Q: The target is flavodoxin: MADQTLIVYYSWSGNTRKVARIIHEIVGGDIVELEPEEPYPKSYNATLERAKREIQSGYRPPLKTKIEKIETYGTVFIGSPNWWGTIAPPITSFLSQYNLSGKTIAPFFTHGGGGLQRMLDDLKKLCPNAKILQPFVVYGGGRGNLKDRVYRWLVEIGVVGR

The starting binder is a nanobody, numbered sequentially along its chain: QVQLQESGGGLVQPGGSLRLSCAASGSFFSIFDMGWYRQPPGKQREWVATITSEGRTEYADSVKGRFAISRDNAKNTVYLQMNDLKPEDTAVYYCNAYGLDRGSWGQGTQVTVSS

Co-folded model of the target and the binder:
Amino acid sequence: MADQTLIVYYSWSGNTRKVARIIHEIVGGDIVELEPEEPYPKSYNATLERAKREIQSGYRPPLKTKIEKIETYGTVFIGSPNWWGTIAPPITSFLSQYNLSGKTIAPFFTHGGGGLQRMLDDLKKLCPNAKILQPFVVYGGGRGNLKDRVYRWLVEIGVVGR
Amino acid sequence: QVQLQESGGGLVQPGGSLRLSCAASGSFFSIFDMGWYRQPPGKQREWVATITSEGRTEYADSVKGRFAISRDNAKNTVYLQMNDLKPEDTAVYYCNAYGLDRGSWGQGTQVTVSS
């Protein structure tokens, strides 16, 4: 029954979106970018400040984005930038609104140099009843070999054969 | 947005000391977690030390007890005090400001430990 693939992500800089699009090109399925009702500013510093406040307070921004029939997806790719060492607040909002119990989650994360930090741990806390696969973690928007690295990851986690 | 400039590198004998500085231009230095990385000749960039915006520090095993990271928020500067330097510490040293998923790297400063 739940045999479809969903790729859901938030992206501010475009880095996470680039990875999401490559995953979608390889695996197909539905792809959805989360949009908070109040968009983050375009300014790096303004976004940095707002993100820190929201993460420190545990604020979950309301989303414009609605996902119909979440129950039809068995595999969910969840993409987030590393913001202040953790997942971005729109992803936290998504995880709080949808029941992912029993699903397989394949995380993909982009970062500005800090690597994984608390991202995987914080995602696991919000999805304790899901099977969470090894994440894909990449600096920035990747380099010229990004598609090959994503493909190898998809093979390693058992989503793509070969 | 945030521009970083490393300085303080140079040539030093084994057992010597250097203090690296990373000066930040732009706003909001005090709210960043900051890191030092290094790239030895012919190798990939590797993590050295982190200092959080609250002042907590963490170090790679290879430098614990010899290196100390600190910050001066009034001067928008992070430091790396490097003591008891060894030839394997030879590298270009970079600082990085951790905030969002865009890299904020400096230009790097060369440290060479040689007799």
């Amino acid at each position: 029954m739940a045999d479809q693939t969903l790729i859901v992500y938030y992206s501010w800089s475009g880095n996470t979106r680039k990875v999401a699009r490559i995953i979608h090109e390889i695996v197909g399925g539905d792809i959805v970018e989360l949009e908070p009702e109040e968009p983050y500013p375009k300014s790096y510093n303004a976004t940095l400040e707002r993100a820190k406040r929201e993460i420190q307070s545990g604020y979950r921004p309301p989303l414009k984005t609605k996902i119909e029939k979440i129950e039809t997806y068995g595999t969910v790719f969840i993409g987030s930038p590393n913001w202040w060492g953790t997942i971005a607040p729109p992803i936290t909002s998504f995880l709080s609104q949808y029941n992912l119990s029993g699903k397989t989650i394949a995380p993909f994360f982009t970062h500005g140099g800090g690597g994984l930090q608390r991202m995987l741990d914080d995602l696991k806390k919000l999805c304790p009843n899901a099977k969470i696969l090894q994440p894909f973690v990449v600096y920035g928007g990747g380099r010229g070999n990004l598609k090959d690295r994503v493909y190898r990851w998809l093979v390693e986690i058992g989503v793509v054969g070969r | 947005q945030v521009q970083l400039q490393e300085s303080g590198g140079g040539l030093v004998q084994p057992g010597g000391s250097l203090r690296l500085s990373c000066a930040a231009s732009g706003s909001f230095f005090s709210i960043f977690d900051m890191g030092w990385y290094r790239q030895p000749p012919g190798k990939q960039r590797e993590w050295v030390a982190t200092i959080t915006s609250e002042g907590r520090t963490e170090y790679a095993d290879s430098v614990k007890g010899r290196f100390a990271i600190s910050r001066d928020n009034a001067k928008n500067t992070v430091y790396l005090q490097m003591n008891d330097l060894k030839p394997e510490d030879t590298a270009v040293y970079y600082c990085n400001a951790y905030g969002l998923d865009r890299g904020s790297w400096g230009q790097g400063t060369q440290v060479t430990v040689s007799s």

Where do they meet?

A: The nanobody's CDR3 lies among target loops bearing W12, W83, W84 and G112 to G114, while CDR1 meets the target helix running through Y44, L48 and K52. All structures and binding effects here come from prediction, with no laboratory measurement behind them.

Q: The starting design is the current lead. Trial 1 is F28V+Y98S+G103N. F28 rests against target N45 and E49, Y98 covers target G113 and G114, and G103 grazes target G112 and Y139. What happens?

A: Predicted affinity falls sharply, and the variant cannot be placed reliably. Losing aromatic surface or crowding position 103 could each be responsible.

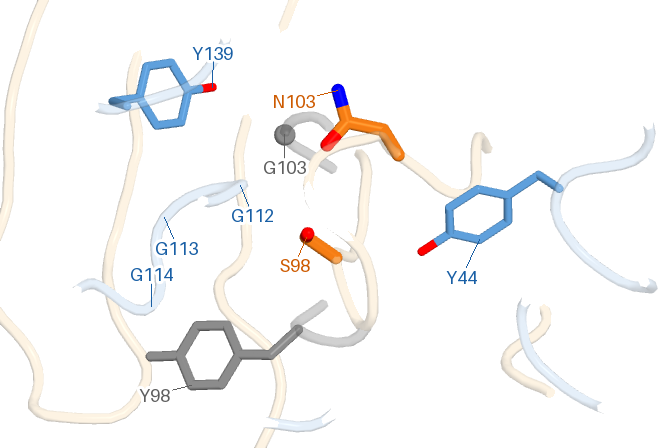
Y98S+G103N near target G112 to G114 and Y139, with old side chains gray, new ones orange and target residues blue. Here and below, any dashes link polar atoms that lie close in one sampled model; the text goes by what most predictions agree on, which may be fewer bonds.

Q: Trial 2 is S27Q+F28L+F32W. S27 has no stable contact, F28 meets target N45 and E49, and F32 leans on target Y44 and L48.

A: Predicted affinity falls. Q27 finds no partner, L28 keeps only E49, and W32 touches what F32 did. Binder Y98 gains target G112, but binder N96 loses its hydrogen bond there. The bulkier ring may nudge the interface without adding anything.

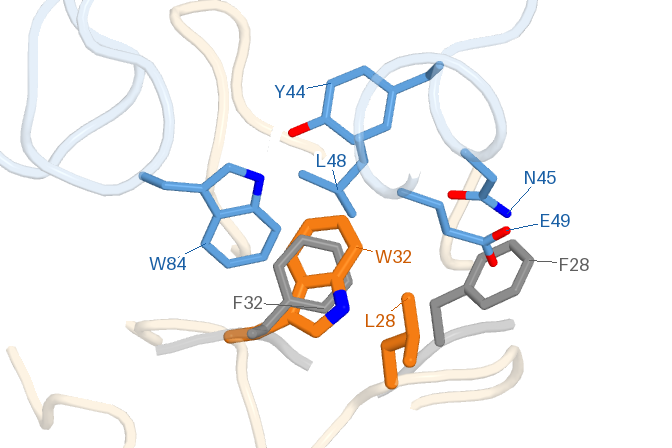
F28L+F32W beside target Y44, N45, L48 and E49.

Q: Trial 3 changes that unengaged serine alone, with S27D.

A: Predicted affinity holds about level, so the current lead stays. D27 brushes target N45, while binder F28, I31 and Y98 lose contact with target E49, W84 and G113, respectively. Position 27 seems peripheral.

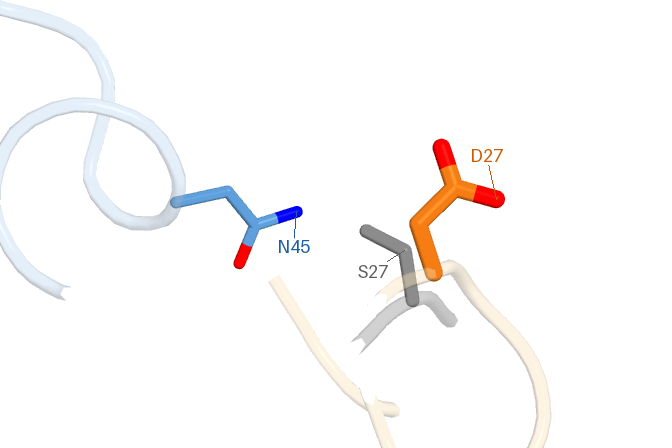
S27D next to target N45.

Q: Trial 4 is R102Y, in CDR3, where the arginine lies against target W12.

A: Predicted affinity rises, making this the current lead. Y102 only skims target Y44, N82 and G112, but the nanobody shifts. Binder D33 now forms a salt bridge with target K52 and touches target W84, and binder W47 reaches target R118, while binder Q1 and F28 let go of the helix. The benefit may come from removing arginine or from the repositioning, since tyrosine itself contributes little contact.

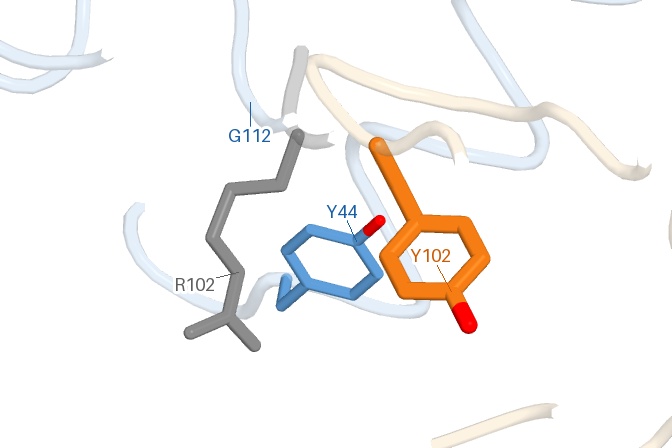
R102Y near target Y44 and G112, with the old binder laid onto the new pose.

Q: Trial 5 is S27G+S53D+Y102E. S27 is free, S53 in CDR2 hydrogen-bonds to target K52, and Y102 has those light contacts.

A: There is a steep fall in predicted affinity, with no dependable pose. Aspartate might seem a natural partner for K52, but binder D33 already pairs with it, and the added acids may concentrate too much negative charge. No single mutation can be blamed.

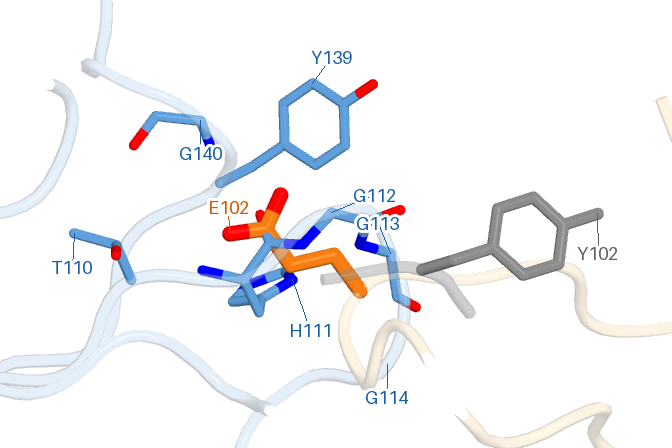
Y102E near target T110 to G114 and Y139, with the variant laid onto the earlier design's pose.

Q: Trial 6 is E58D+N96G+G99D. E58 has a salt bridge to target R118, N96 hydrogen-bonds to target Q117, and G99 bonds backbone to backbone with target W84.

A: Predicted affinity falls a long way, and the binding arrangement is uncertain. Plausibly, the shorter acid reaches R118 poorly, G96 gives up a hydrogen bond, and D99 pushes charge against a hydrophobic patch.

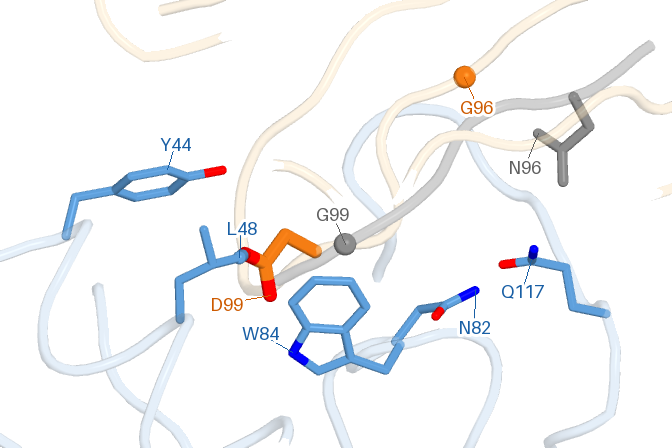
N96G+G99D among target L48, W84 and Q117.

Q: Trial 7 is G103F alone. The glycine lightly touches target G112 to G114.

A: This one mutation makes predicted affinity fall sharply and leaves no trustworthy pose. Light contact evidently need not mean spare room: the ring may collide with the target loop, or CDR3 may need a backbone shape that glycine adopts easily.

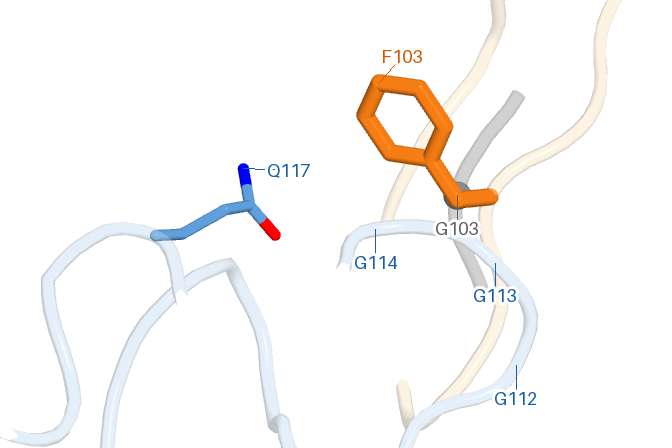
G103F by target G112 to G114 and Q117.

Q: Trial 8 is F32L+D33F+Y102E. F32 now just grazes target W84, D33 pairs with target K52 and touches W84, and Y102 skims target Y44, N82 and G112.

A: Predicted affinity rises, and all three mutations enter the current lead. The pose moves again: L32 sits against target L48, F33 against W84, and E102 makes a backbone hydrogen bond to Y44. Binder Q1 and F28 regain the helix, while the contacts with target R118 and between binder Y98 and W84 disappear.

Hydrophobic contact with L48 and W84 may outweigh the lost salt bridges, though the credit is shared. Y102E also appeared in trial 5, so it is acceptable in at least some company.

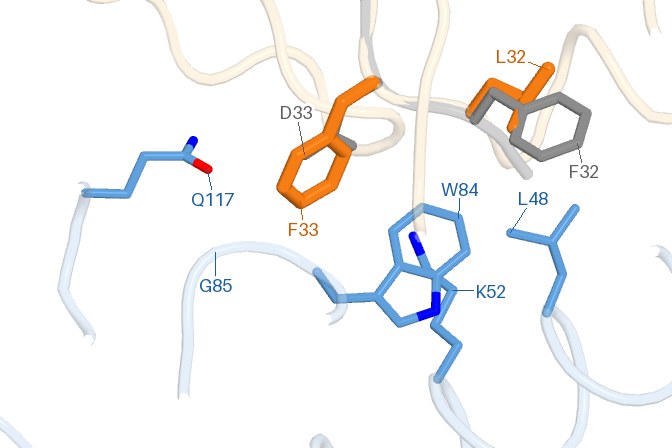
F32L+D33F near target L48, K52 and W84, with the old binder laid onto the new pose.

Q: Trial 9 is I31D+D101N+G103P. I31 touches target W84 and bonds through its backbone to target K52. D101 hydrogen-bonds to target S13, T110 and N15 and nestles against P81 and H111. G103 grazes target G112 and Y139.

A: Predicted affinity falls heavily, without a credible pose. A carboxylate suits that cluster of hydrogen-bond donors, so even the similarly sized asparagine may be a poor substitute. Proline at 103 or charge at 31 could also contribute.

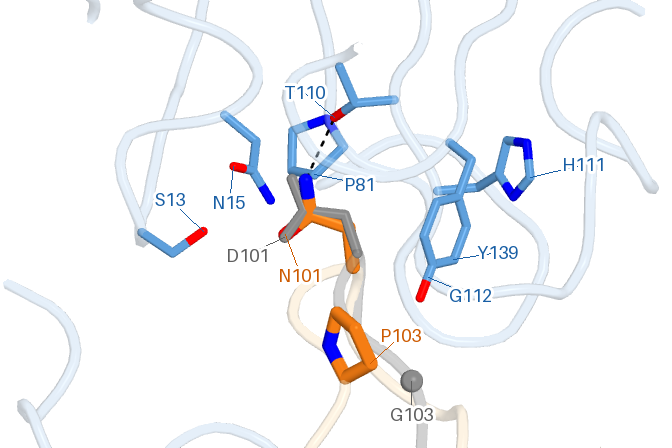
D101N+G103P near target S13, N15, T110 and Y139.

Q: Trial 10 is G99I, at the glycine whose backbone bonds to target W84.

A: The fall in predicted affinity is large. I99 keeps that bond, touches target L48 and W84, and, like binder L100, gains a backbone hydrogen bond to target Y44. However, binder Q1, I31 and L32 lose their links to target Y44, K52 and L48, respectively. A side chain here probably displaces neighbors, which would also fit the result with G99D.

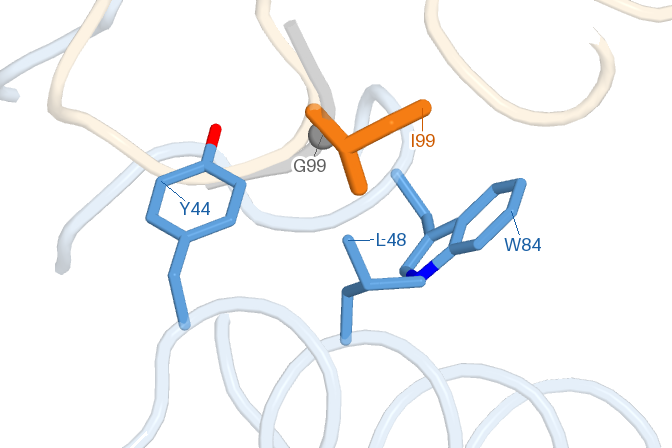
G99I among target Y44, L48 and W84.

Q: Trial 11 is F33I+Y98F+L100A. F33 lies on target W84, and Y98 covers target G112 to G114 and hydrogen-bonds to target Q117. L100 sits among target W12, Y44, T47, L48 and W83, its backbone bonded to G112.

A: Predicted affinity falls steeply, and no pose is convincing. Alanine would leave that largely hydrophobic pocket underfilled, a likely cost, but the loss of the ring at 33 and the hydroxyl at 98 may matter too.

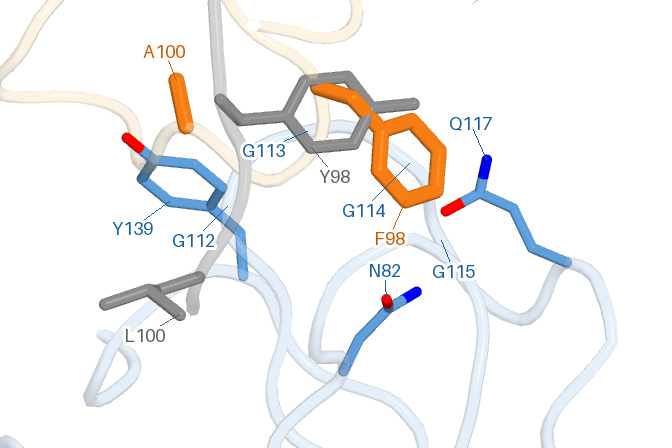
Y98F+L100A near target G112 to G114 and Q117, with the variant laid onto the earlier design's pose.

Q: Trial 12 is I31W+L32V+E102S. I31 engages target K52 and W84, L32 rests on target L48, and E102's backbone bonds to target Y44.

A: Here predicted affinity falls. S102 keeps the backbone bond, and binder G99 gains one to Y44. But W31 only brushes target E49, K52 and W84, and V32 only brushes L48 and W84. Binder F28 loses E49, and binder S53 loses K52. A looser CDR1 fit is the likely explanation.

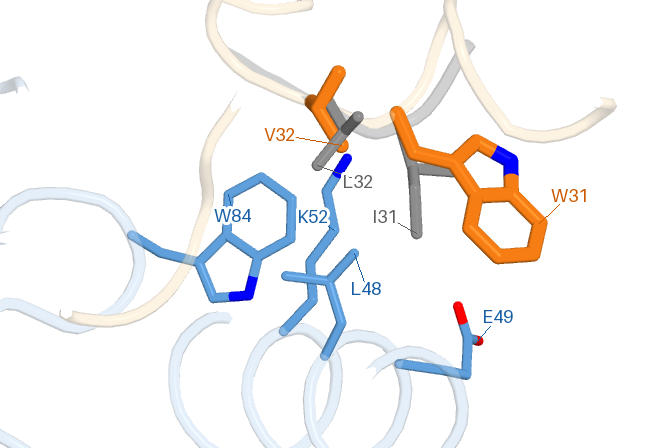
I31W+L32V facing target L48, E49, K52 and W84.

Q: Trial 13 is S27R+L32R+G103D. S27 now grazes target N45, L32 meets target L48, and G103 lies lightly by target G112 and Y139.

A: A sharp fall in predicted affinity follows, with the placement unresolved. Arginine puts charge against hydrophobic L48, and position 103 again loses its glycine. Either could be enough.

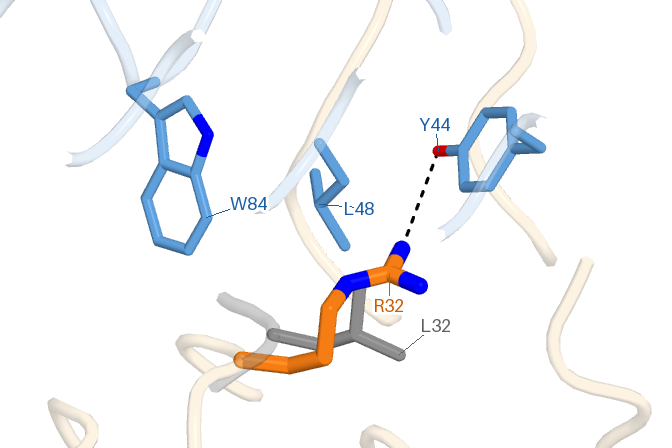
L32R near target Y44, L48 and W84.

Q: Trial 14 is F28N+S53N+D101A. F28 touches target N45 and E49, S53 bonds to target K52, and D101 bonds to target S13, N15 and T110.

A: Predicted affinity falls far below the current lead's, and there is no reliable pose. Alanine cannot make D101's side-chain hydrogen bonds, so it is the main suspect, although it is not tested alone.

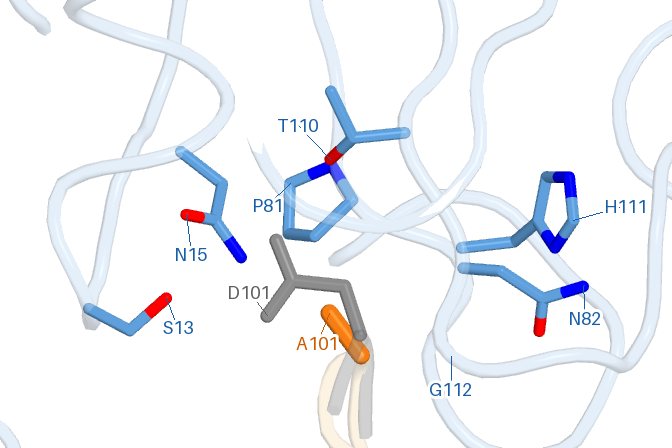
D101A among target S13, N15, T110 and H111.

Q: Trial 15 is S27N+F28W+G99D. S27 and F28 border target N45, F28 also meets target E49, and G99 bonds to the backbone of target W84.

A: Predicted affinity falls markedly, and the complex is too uncertain to read. Given trials 6 and 10, a side chain at 99 is the simplest explanation, though the larger ring at 28 may add to it.

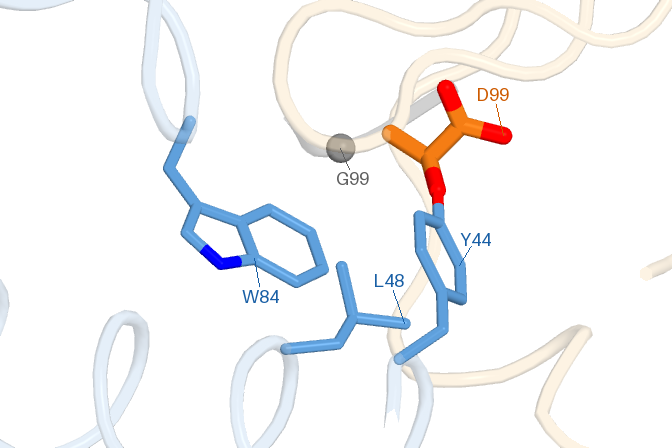
G99D beside target Y44, L48 and W84.

Q: Trial 16 is S27G+F28G+I31P. S27 grazes target N45, F28 rests on N45 and target E49, and I31 touches target W84 with a backbone bond to target K52.

A: Predicted affinity rises, and this becomes the current lead. The glycines merely brush N45, P31 brushes K52 and W84, and binder S53 loses its bond to K52. However, binder S30 now hydrogen-bonds to E49 through both backbone and side chain. Together, the glycines and proline may reshape CDR1 to bring S30 into place. F28's ring is dispensable in this setting.

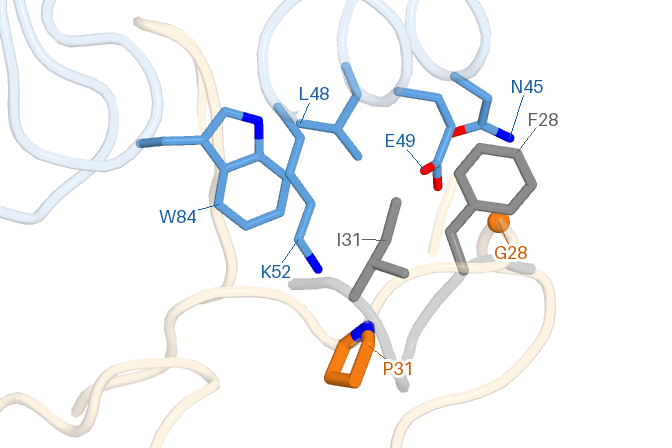
F28G+I31P near target N45, E49, K52 and W84.

Q: Trial 17 is L100S+D101Y+G103S. L100 fills the pocket by target W12 and W83, D101 bonds to target S13, N15 and T110, and G103's backbone now bonds to target Y139.

A: Predicted affinity falls drastically, and no pose can be trusted. A small polar residue in the hydrophobic pocket, a bulky ring in the polar one and the loss of glycine are all plausible causes.

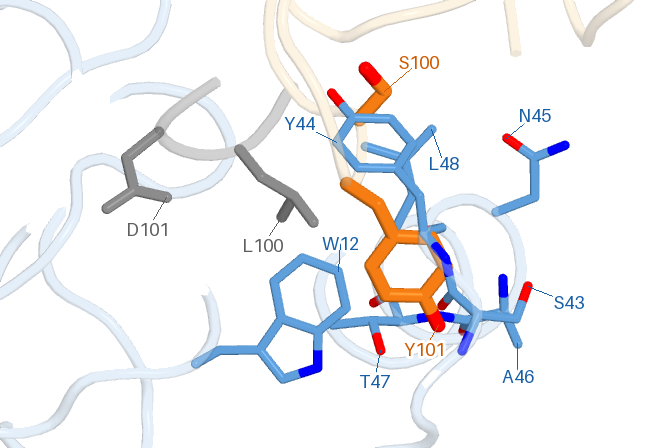
L100S+D101Y near target W12, Y44 and L48, with the variant laid onto the earlier design's pose.

Q: Which design comes out best overall?

A: The one from trial 16, carrying S27G+F28G+I31P+F32L+D33F+R102E. Its predicted affinity is far above the starting design's, and its interface is modelled with confidence.

Its sequence is: QVQLQESGGGLVQPGGSLRLSCAASGGGFSPLFMGWYRQPPGKQREWVATITSEGRTEYADSVKGRFAISRDNAKNTVYLQMNDLKPEDTAVYYCNAYGLDEGSWGQGTQVTVSS

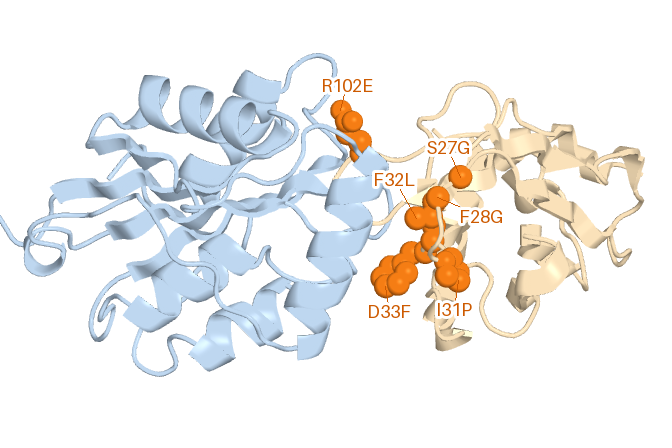
The final complex, with the target pale blue, the binder pale orange and side chains that differ from the start as orange spheres.

Q: What does this target want from a binder?

A: The predictions favor a CDR3 with hydrophobic L100 in the pocket lined by target W12, Y44, L48 and W83, and acidic D101 by target S13, N15 and T110. Binder Y98 covers the target's glycine loop and bonds to target Q117, supported by binder Y37, N96 and W105. These roles rest on contacts and combined mutations, whereas single mutations support keeping glycine at binder positions 99 and 103.

In CDR1, the predictions favor leucine at 32 against target L48, an aromatic ring at 33 against target W84, and S30 bonding to target E49, with glycines at 27 and 28 and proline at 31. At binder position 102, tyrosine beats arginine, and glutamate serves in the best design.

They argue against side chains at 99 or 103, a smaller residue at 100, replacing the acid at 101, and charge or extra bulk at 32.